The nanobody studied here covers a patch of a thioredoxin domain-containing protein where charged and aromatic side chains on a helix lie beside short loops and a strand.

Target sequence: MKTVNDASFQSDVIDASQRNPVVVCFAAEWSHPSQSAVASLEQMESSYAGRATFVTMDFDENQHTADRYGVSVMPGFVVFANSQPRDGWSGVYADTIREKLDQVIPRSSNTPSDAGDRPQRR

Starting nanobody: QVQLQESGGGLVQAGGSLRLSCAASGYTSSINLMGWYRQAPGKEREFVAAIDRRGDADYADSVKGRFTISRDNAKNTVYLQMNSLKPEDTAVYYCAAYTFKRGFKEYWGQGTQVTVSS

Predicted complex (target, then binder):
């Protein structure tokens, strides 16, 4: 899982979200819940391959981005798609994280009878 | 709640300039980020520029160096100065605002047409 900072946020999050949704997890060394959230995302990452990119940001080192997106409680999450925020939440655990991700990230397309014919879901 | 009203669109010749405005009203103290998006006929809506409370801005690569976003906090208004306009900039331009207090919310204006003739 890639580590992003204020300087790389535009390229690694905003621009990258035009290809796939980008899930940003803010974590802090002093927050065991946020360290557990990062570990949970690392375990989930392969099940979202090709559908989403997971990145982490250190809260203490990236206060500019944290303030911009209203992140103040650890862990903090912001999801980007098409270069815009799509959702944000904080203080969640592994079970809630997967539920939130499934709400904002399209599942892998495994609909064989609709190939090339199905309207886009948005 | 937040309401957004765009203005300043119109017809302009290639190489020309326009300035868009987006006035925010309602519970504006909750807004973390404001931005501009555009949608050309037959295309998906795309990011143009965004500005935060501190005045720090981000731009899409396609407009960087030609467009400038700015904010007047006293008027709760965001501006998009569009210079060196190209026919490819023709679109409906939408203002957006984002809040994170008490959950994520997004607000959109009605859009303003920008048409760049060659």
């Amino acid at each position: 899982m890639k580590t992003v900072n204020d300087a790389s946020f535009q390229s690694d999050v905003i621009d990258a979200s035009q290809r796939n949704p980008v899930v940003v997890c803010f974590a802090a060394e002093w927050s065991h819940p946020s360290q557990s959230a990062v570990a949970s995302l690392e375990q989930m990452e392969s099940s979202y391959a090709g559908r989403a990119t997971f990145v982490t940001m250190d809260f203490d080192e990236n206060q500019h981005t944290a303030d911009r997106y209203g992140v103040s409680v650890m862990p903090g999450f912001v999801v980007f798609a098409n270069s815009q925020p799509r959702d944000g939440w904080s203080g969640v655990y592994a079970d809630t994280i997967r539920e939130k991700l499934d709400q904002v990230i399209p599942r892998s397309s495994n609909t064989p009878s609709d190939a090339g014919d199905r309207p886009q879901r948005r | 709640q937040v309401q957004l009203q765009e203005s300043g669109g119109g017809l302009v010749q290639a190489g020309g300039s326009l300035r868009l405005s987006c006035a925010a009203s309602g519970y504006t103290s909750s807004i973390n980020l404001m931005g501009w998006y555009r949608q050309a006929p037959g295309k998906e809506r795309e990011f143009v520029a965004a500005i935060d409370r501190r005045g720090d801005a981000d731009y899409a690569d396609s407009v960087k160096g030609r467009f400038t976003i700015s904010r007047d906090n006293a008027k709760n208004t965001v501006y998009l100065q569009m210079n060196s306009l190209k026919p490819e900039d023709t679109a409906v331009y939408y203002c957006a605002a984002y809040t994170f207090k008490r959950g994520f919310k997004e607000y959109w204006g009605q859009g303003t047409q920008v048409t760049v003739s060659s």

Numbering is sequential along each chain and follows no antibody scheme. At the start, the binder's CDR1 and CDR2 meet the target helix bearing His64, Asp67, Arg68 and Tyr69, while CDR3 and the framework cover the target strand from Gln84 to Asp87. Every structure and every effect on binding described here comes from computation, not experiment.

## Design 1

Does Y98F, in CDR3, make the starting nanobody a better binder?

Prediction: Yes, it does. Both rings rest against target Pro85. Since only the hydroxyl is removed, this site probably suits a purely nonpolar ring. The variant becomes the current lead.

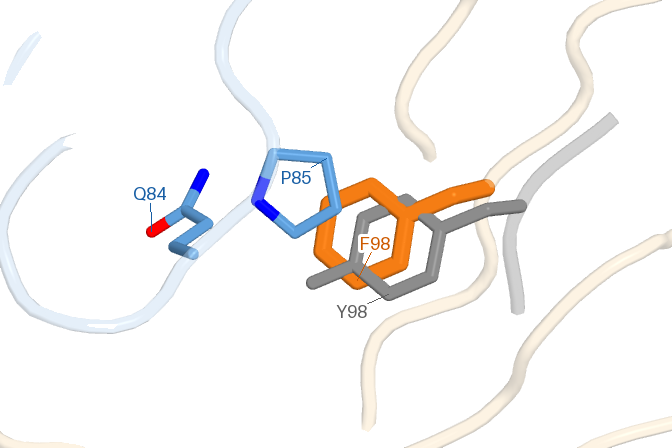
Y98F near target Gln84 and Pro85, with the old side chain gray, the new one orange and target residues blue. Only one of the repeated predictions is pictured each time, with dashes for its possible hydrogen bonds; the discussion ignores those that don't recur across predictions.

## Design 2

What is the binding outcome of F100L, in CDR3?

Prediction: A large reduction in computed binding, so Phe100 stays. The phenylalanine lies against target Tyr69 and Pro85, spanning helix and strand. Leucine keeps Tyr69 but trades Pro85 for target Val78 and Gly88. Hydrophobicity alone is apparently not enough here.

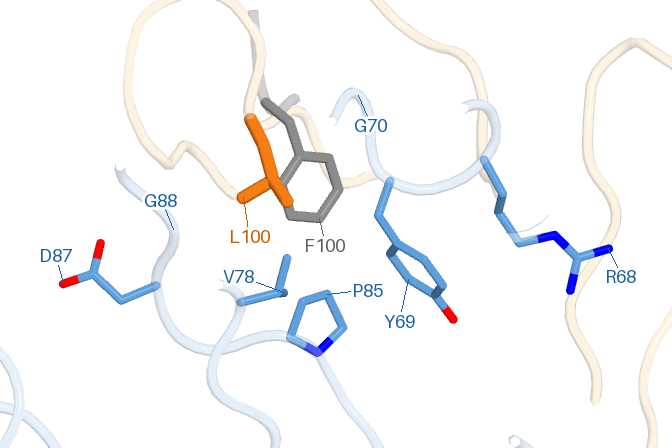
F100L with target residues including Tyr69, Val78, Pro85 and Gly88.

## Design 3

Rank L33K in CDR1 plus F100M in CDR3 against the current lead: which is expected to bind more strongly?

Prediction: The current lead, by far. Its Leu33 leans on target Arg68, and its Phe100 on Tyr69 and Pro85, whereas the variant cannot be placed reliably. Lysine may repel the arginine, and methionine lacks a flat ring, but their effects cannot be separated.

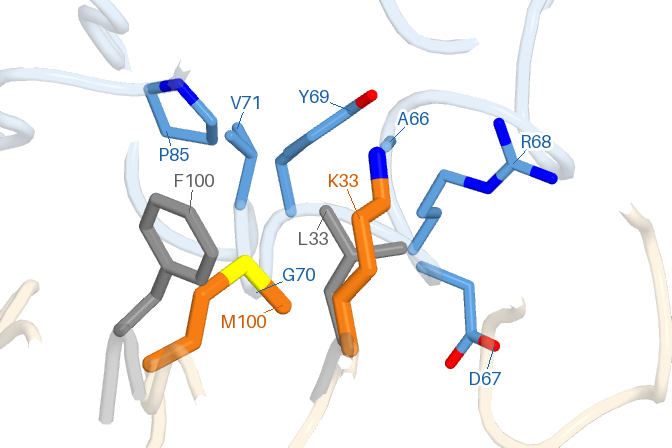
L33K and F100M laid onto the earlier design's pose, near target Arg68, Tyr69 and Pro85.

## Design 4

Does N32D in CDR1 with E106D in CDR3 weaken or strengthen the modelled association?

Prediction: It strengthens it, and both substitutions are carried forward. Binder Asn32 grazes target Asp67, Arg68 and Gly70, while Asp32 grazes only Arg68. Binder residue 106 exchanges a hydrogen bond to target Gln84 for a salt bridge with Arg122. The pose also shifts, and binder Lys101 now meets target Gly70. Acidic groups near arginines may help, but neither substitution can be credited alone.

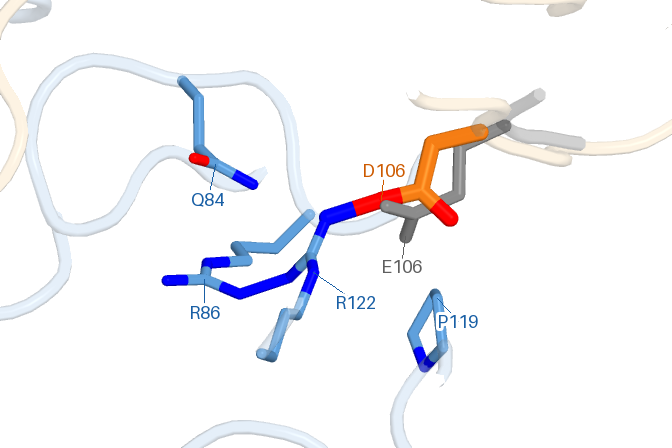
E106D with target Gln84, Arg86, Pro119 and Arg122.

## Design 5

Does D58T, in CDR2, give better predicted affinity than the current lead has?

Prediction: Yes, better affinity is expected, and Thr58 joins the current lead. A salt bridge with target Arg68 becomes a hydrogen bond. Binder Asp52 already pairs with that arginine and Asp56 is nearby, so a neutral hydroxyl may preserve a polar contact while easing the crowding of negative charge.

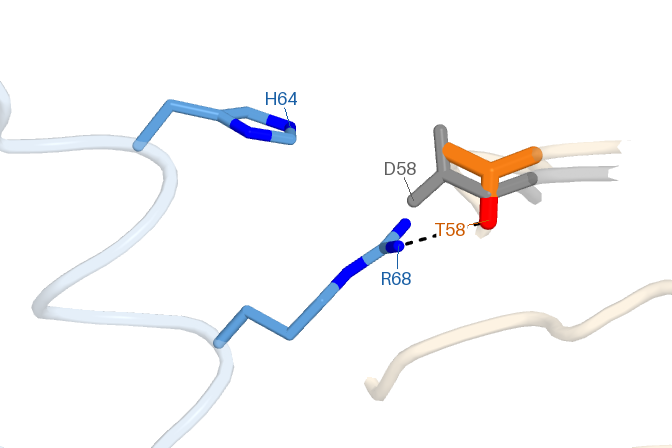
D58T with target His64 and Arg68.

## Design 6

Does K105Q, in CDR3, make this a better binder?

Prediction: No, a worse one, so Lys105 stays. Neither side chain holds a lasting contact with the target. A positive charge is removed, but the contacts do not explain the loss.

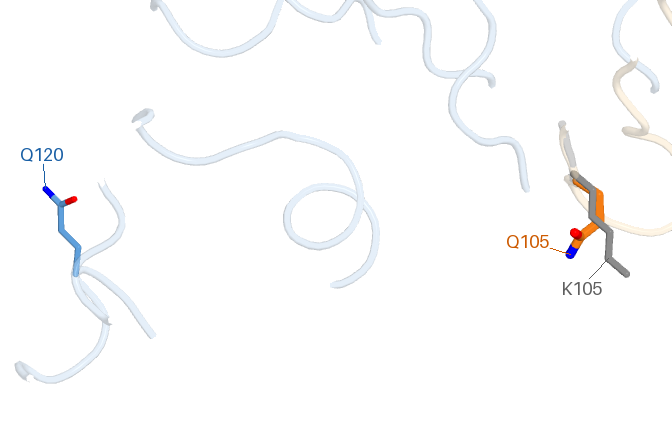
K105Q with target Gln120.

## Design 7

What does R102S, in CDR3, do to binding?

Prediction: No meaningful shift is computed, and the current lead stands. Neither arginine nor serine engages the target steadily, which may be why such a change in size and charge is tolerated.

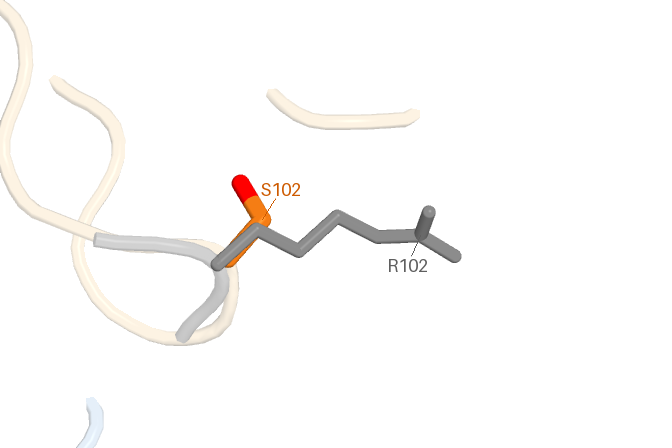
R102S, with no target residue close enough to draw.

## Design 8

Rank M34T in CDR1 plus D56T in CDR2 against the current lead: which is modelled to bind more strongly?

Prediction: Neither; they look equivalent, and the pair is not adopted. Binder residue 34 has no stable target contact in either form. Thr56 retains the backbone hydrogen bond to target Arg68 but rests against His64 instead of hydrogen bonding to it, and binder Leu33 gains contact with target Tyr69. These changes may offset one another.

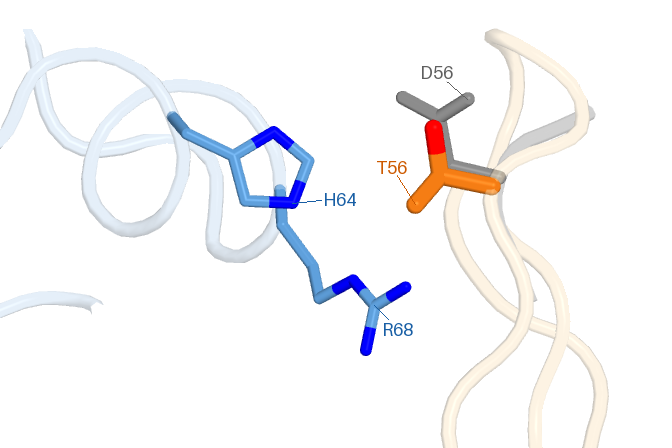
D56T with target His64 and Arg68.

## Design 9

Does A57T in CDR2 with F100W in CDR3 weaken or strengthen the computed association?

Prediction: It weakens it greatly, and both are dropped. In the current lead, Ala57 only brushes target Arg68, while Phe100 sits against Tyr69 and Pro85. The variant has no dependable binding geometry. Tryptophan may be too bulky between helix and strand, though Thr57 could contribute.

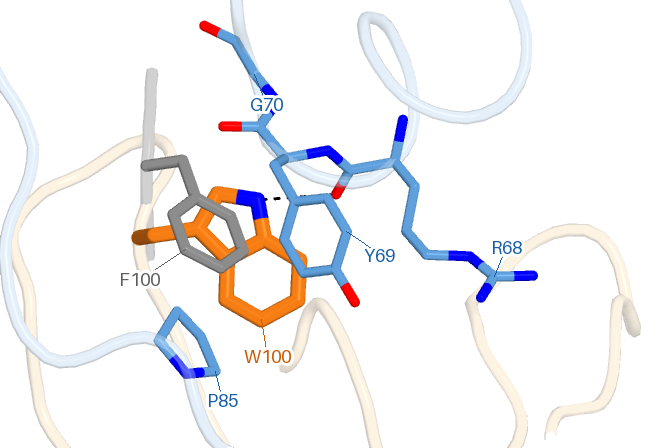
F100W with target Arg68, Tyr69, Gly70 and Pro85.

## Design 10

Does T99V, in CDR3, improve on the current lead's predicted affinity?

Prediction: No, poorer affinity is expected, so Thr99 remains. Neither residue makes a persistent target contact. Replacing the hydroxyl with a methyl might disturb the loop between binder Phe98 and Phe100, but the contacts give no direct explanation.

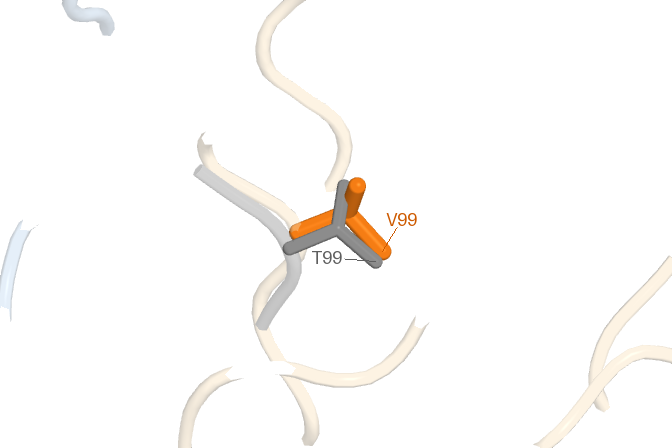
T99V, with no target residue near enough to show.

## Design 11

Does F104Y, in CDR3, make the nanobody a better binder?

Prediction: No, a far worse one, and Phe104 is kept. Both rings lie along target Pro85, Arg86 and Asp87, and binder Phe100 even gains contact with target Arg68. The contacts therefore do not account for the drop. One possibility is that the added hydroxyl loses water without finding a good partner.

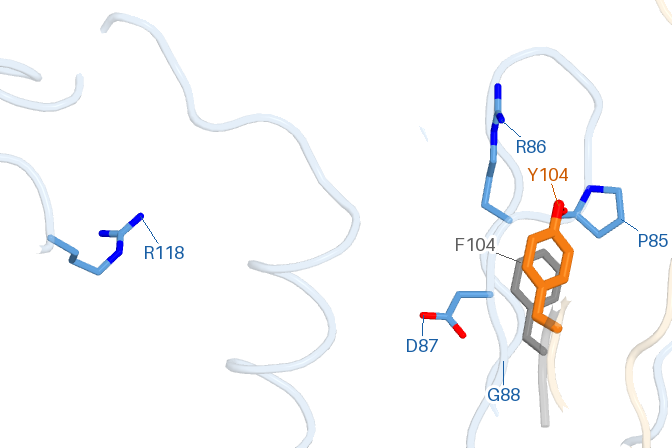
F104Y with target residues including Pro85, Arg86 and Asp87.

## Design 12

What is the binding outcome of F104H?

Prediction: A large reduction in modelled binding, leaving the current lead in place. Histidine keeps target Asp87 and reaches Gly88, but gives up Pro85 and Arg86. Binder Phe47 gains target Ser83, while target Arg68 loses its packing with binder Leu33 and its backbone hydrogen bond with binder Asp56. Together with F104Y, this suggests that more polar rings suit the site poorly.

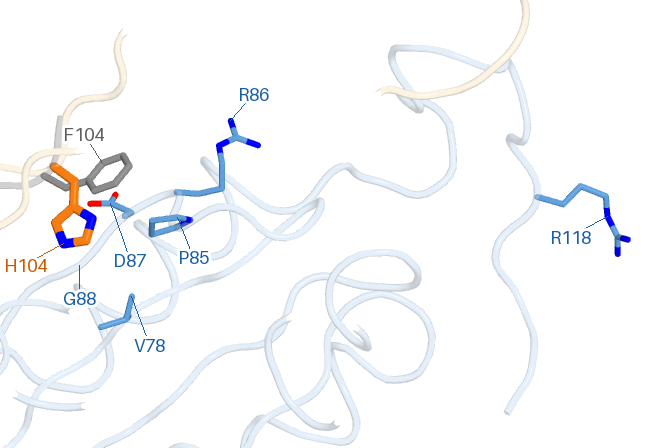
F104H with target residues including Pro85, Arg86, Asp87 and Gly88.

## Design 13

Rank L33F, in CDR1, against the current lead: which is predicted to bind more strongly?

Prediction: The current lead, by a wide margin, so Leu33 stays. Leucine fits against target Arg68, while the variant's placement is too uncertain to assign contacts. A larger, rigid ring may not fit beside the helix.

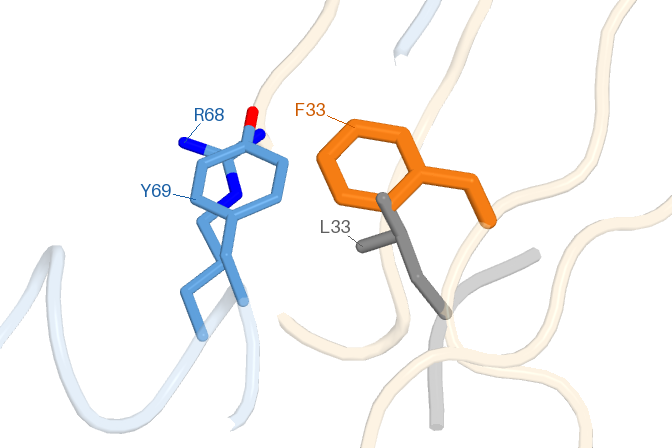
L33F with target Arg68 and Tyr69.

## Design 14

Does Y107S, in CDR3, weaken or strengthen the modelled association?

Prediction: It weakens it, and Tyr107 is retained. Neither residue touches the target consistently, so the contacts leave this unexplained. The ring might support the shape of CDR3.

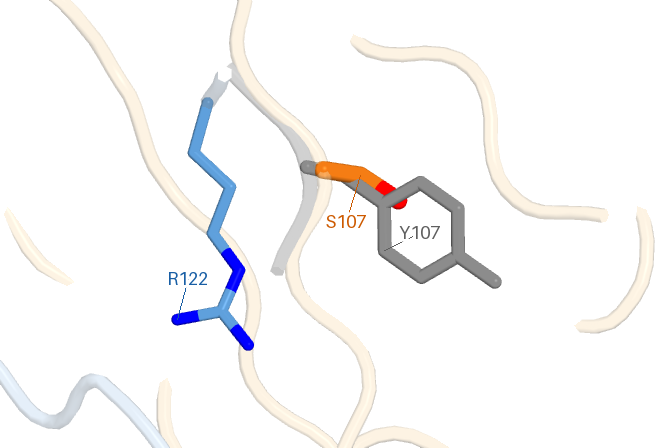
Y107S with target Arg122.

## Design 15

Do S29F and M34T, both in CDR1, give better predicted affinity than the current lead has?

Prediction: No, about equal affinity is expected, and neither is carried forward. Both positions lack steady contact with the target before and after, consistent with a neutral result.

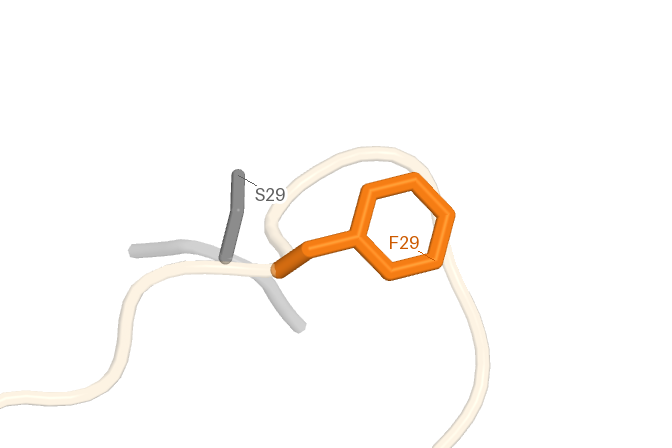
S29F, with no target residue close enough to draw.

## Design 16

Does L33W, in CDR1, make this a better binder?

Prediction: No, a much worse one, and it is set aside. Leucine nestles against target Arg68, but with tryptophan no trustworthy pose emerges. As with phenylalanine, excess bulk is a plausible cause.

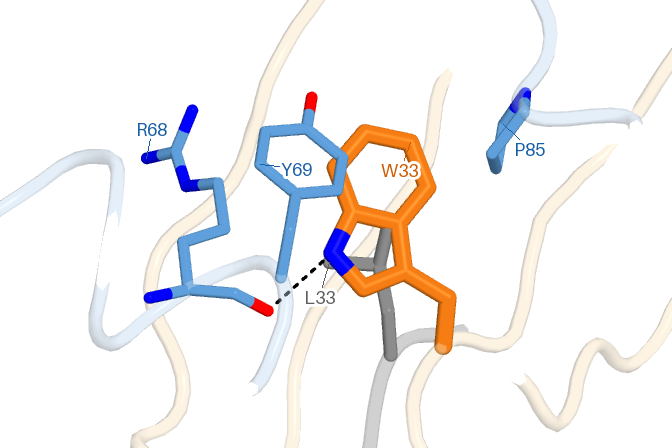
L33W with target Arg68, Tyr69 and Pro85.

## Design 17

What is the binding outcome of R54K in CDR2 with D106Y in CDR3?

Prediction: A large reduction in computed binding, so neither is kept. Lys54 preserves the salt bridge to target Asp67. Binder Asp106 only skims target Gln84 in the current lead, whereas Tyr106 lies against Gln84, Arg86 and Pro119. Binder Phe98 gains target Gln84 and Phe100 gains Arg68, but binder Asp56 loses its hydrogen bond to target His64. That loss may matter, although design 8 tolerates it. The contacts do not clearly explain the result, and neither substitution can be blamed alone.

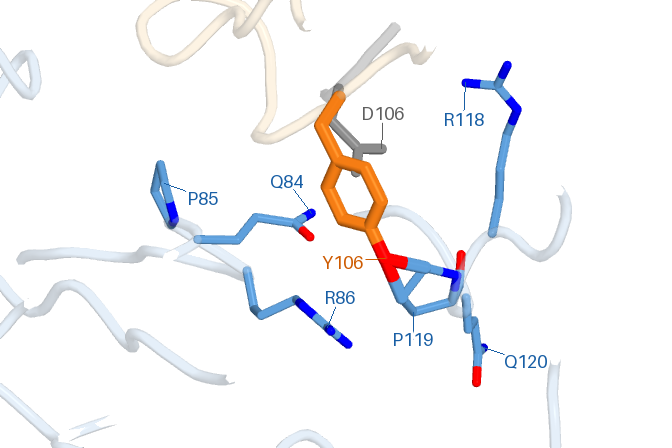
D106Y with target residues including Gln84, Arg86 and Pro119.

## What this target wants

The best overall is design 5, which carries N32D, D58T, Y98F and E106D. It is predicted to bind far better than the starting nanobody, and its interface is modelled with confidence.

Final sequence: QVQLQESGGGLVQAGGSLRLSCAASGYTSSIDLMGWYRQAPGKEREFVAAIDRRGDATYADSVKGRFTISRDNAKNTVYLQMNSLKPEDTAVYYCAAFTFKRGFKDYWGQGTQVTVSS

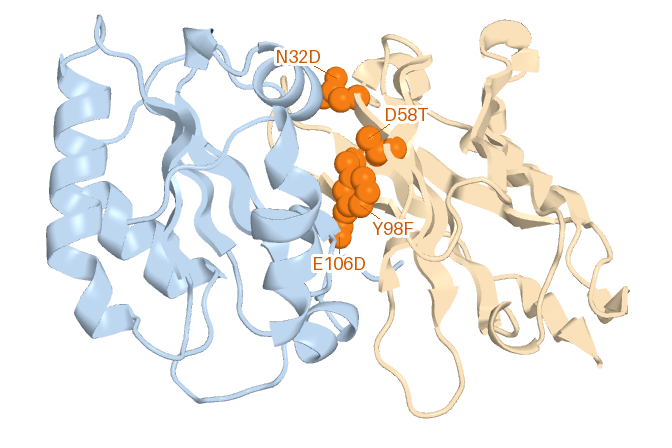
The final complex, with the target pale blue, the binder pale orange and side chains that differ from the start as orange spheres.

The predictions favor nonpolar rings around target Pro85: binder Phe98 on the proline, Phe100 reaching across to Tyr69, and Phe104 extending along Arg86 and Asp87. Beside them, binder Lys101 meets target Gly70. In the framework, Tyr37 and Trp108 meet target Gln84 and Phe47 meets Ile14, though these supporting positions are never varied.

At the helix, the predictions favor surrounding target Arg68 with a modestly sized aliphatic Leu33, an acidic Asp52 and a neutral, hydrogen-bonding Thr58. Binder Arg54 supplies a positive partner for target Asp67, and Asp56 hydrogen bonds to target His64 and, by a backbone bond, to Arg68. Binder Asp32 and Asp106 are favored as a pair.

The predictions argue against large rings at binder position 33, leucine at 100 and more polar rings at 104. Every design that replaces Leu33, Phe100 or Phe104 fares far worse. They also favor keeping binder Thr99, Lys105 and Tyr107, since a residue without a steady target contact is not necessarily free to change.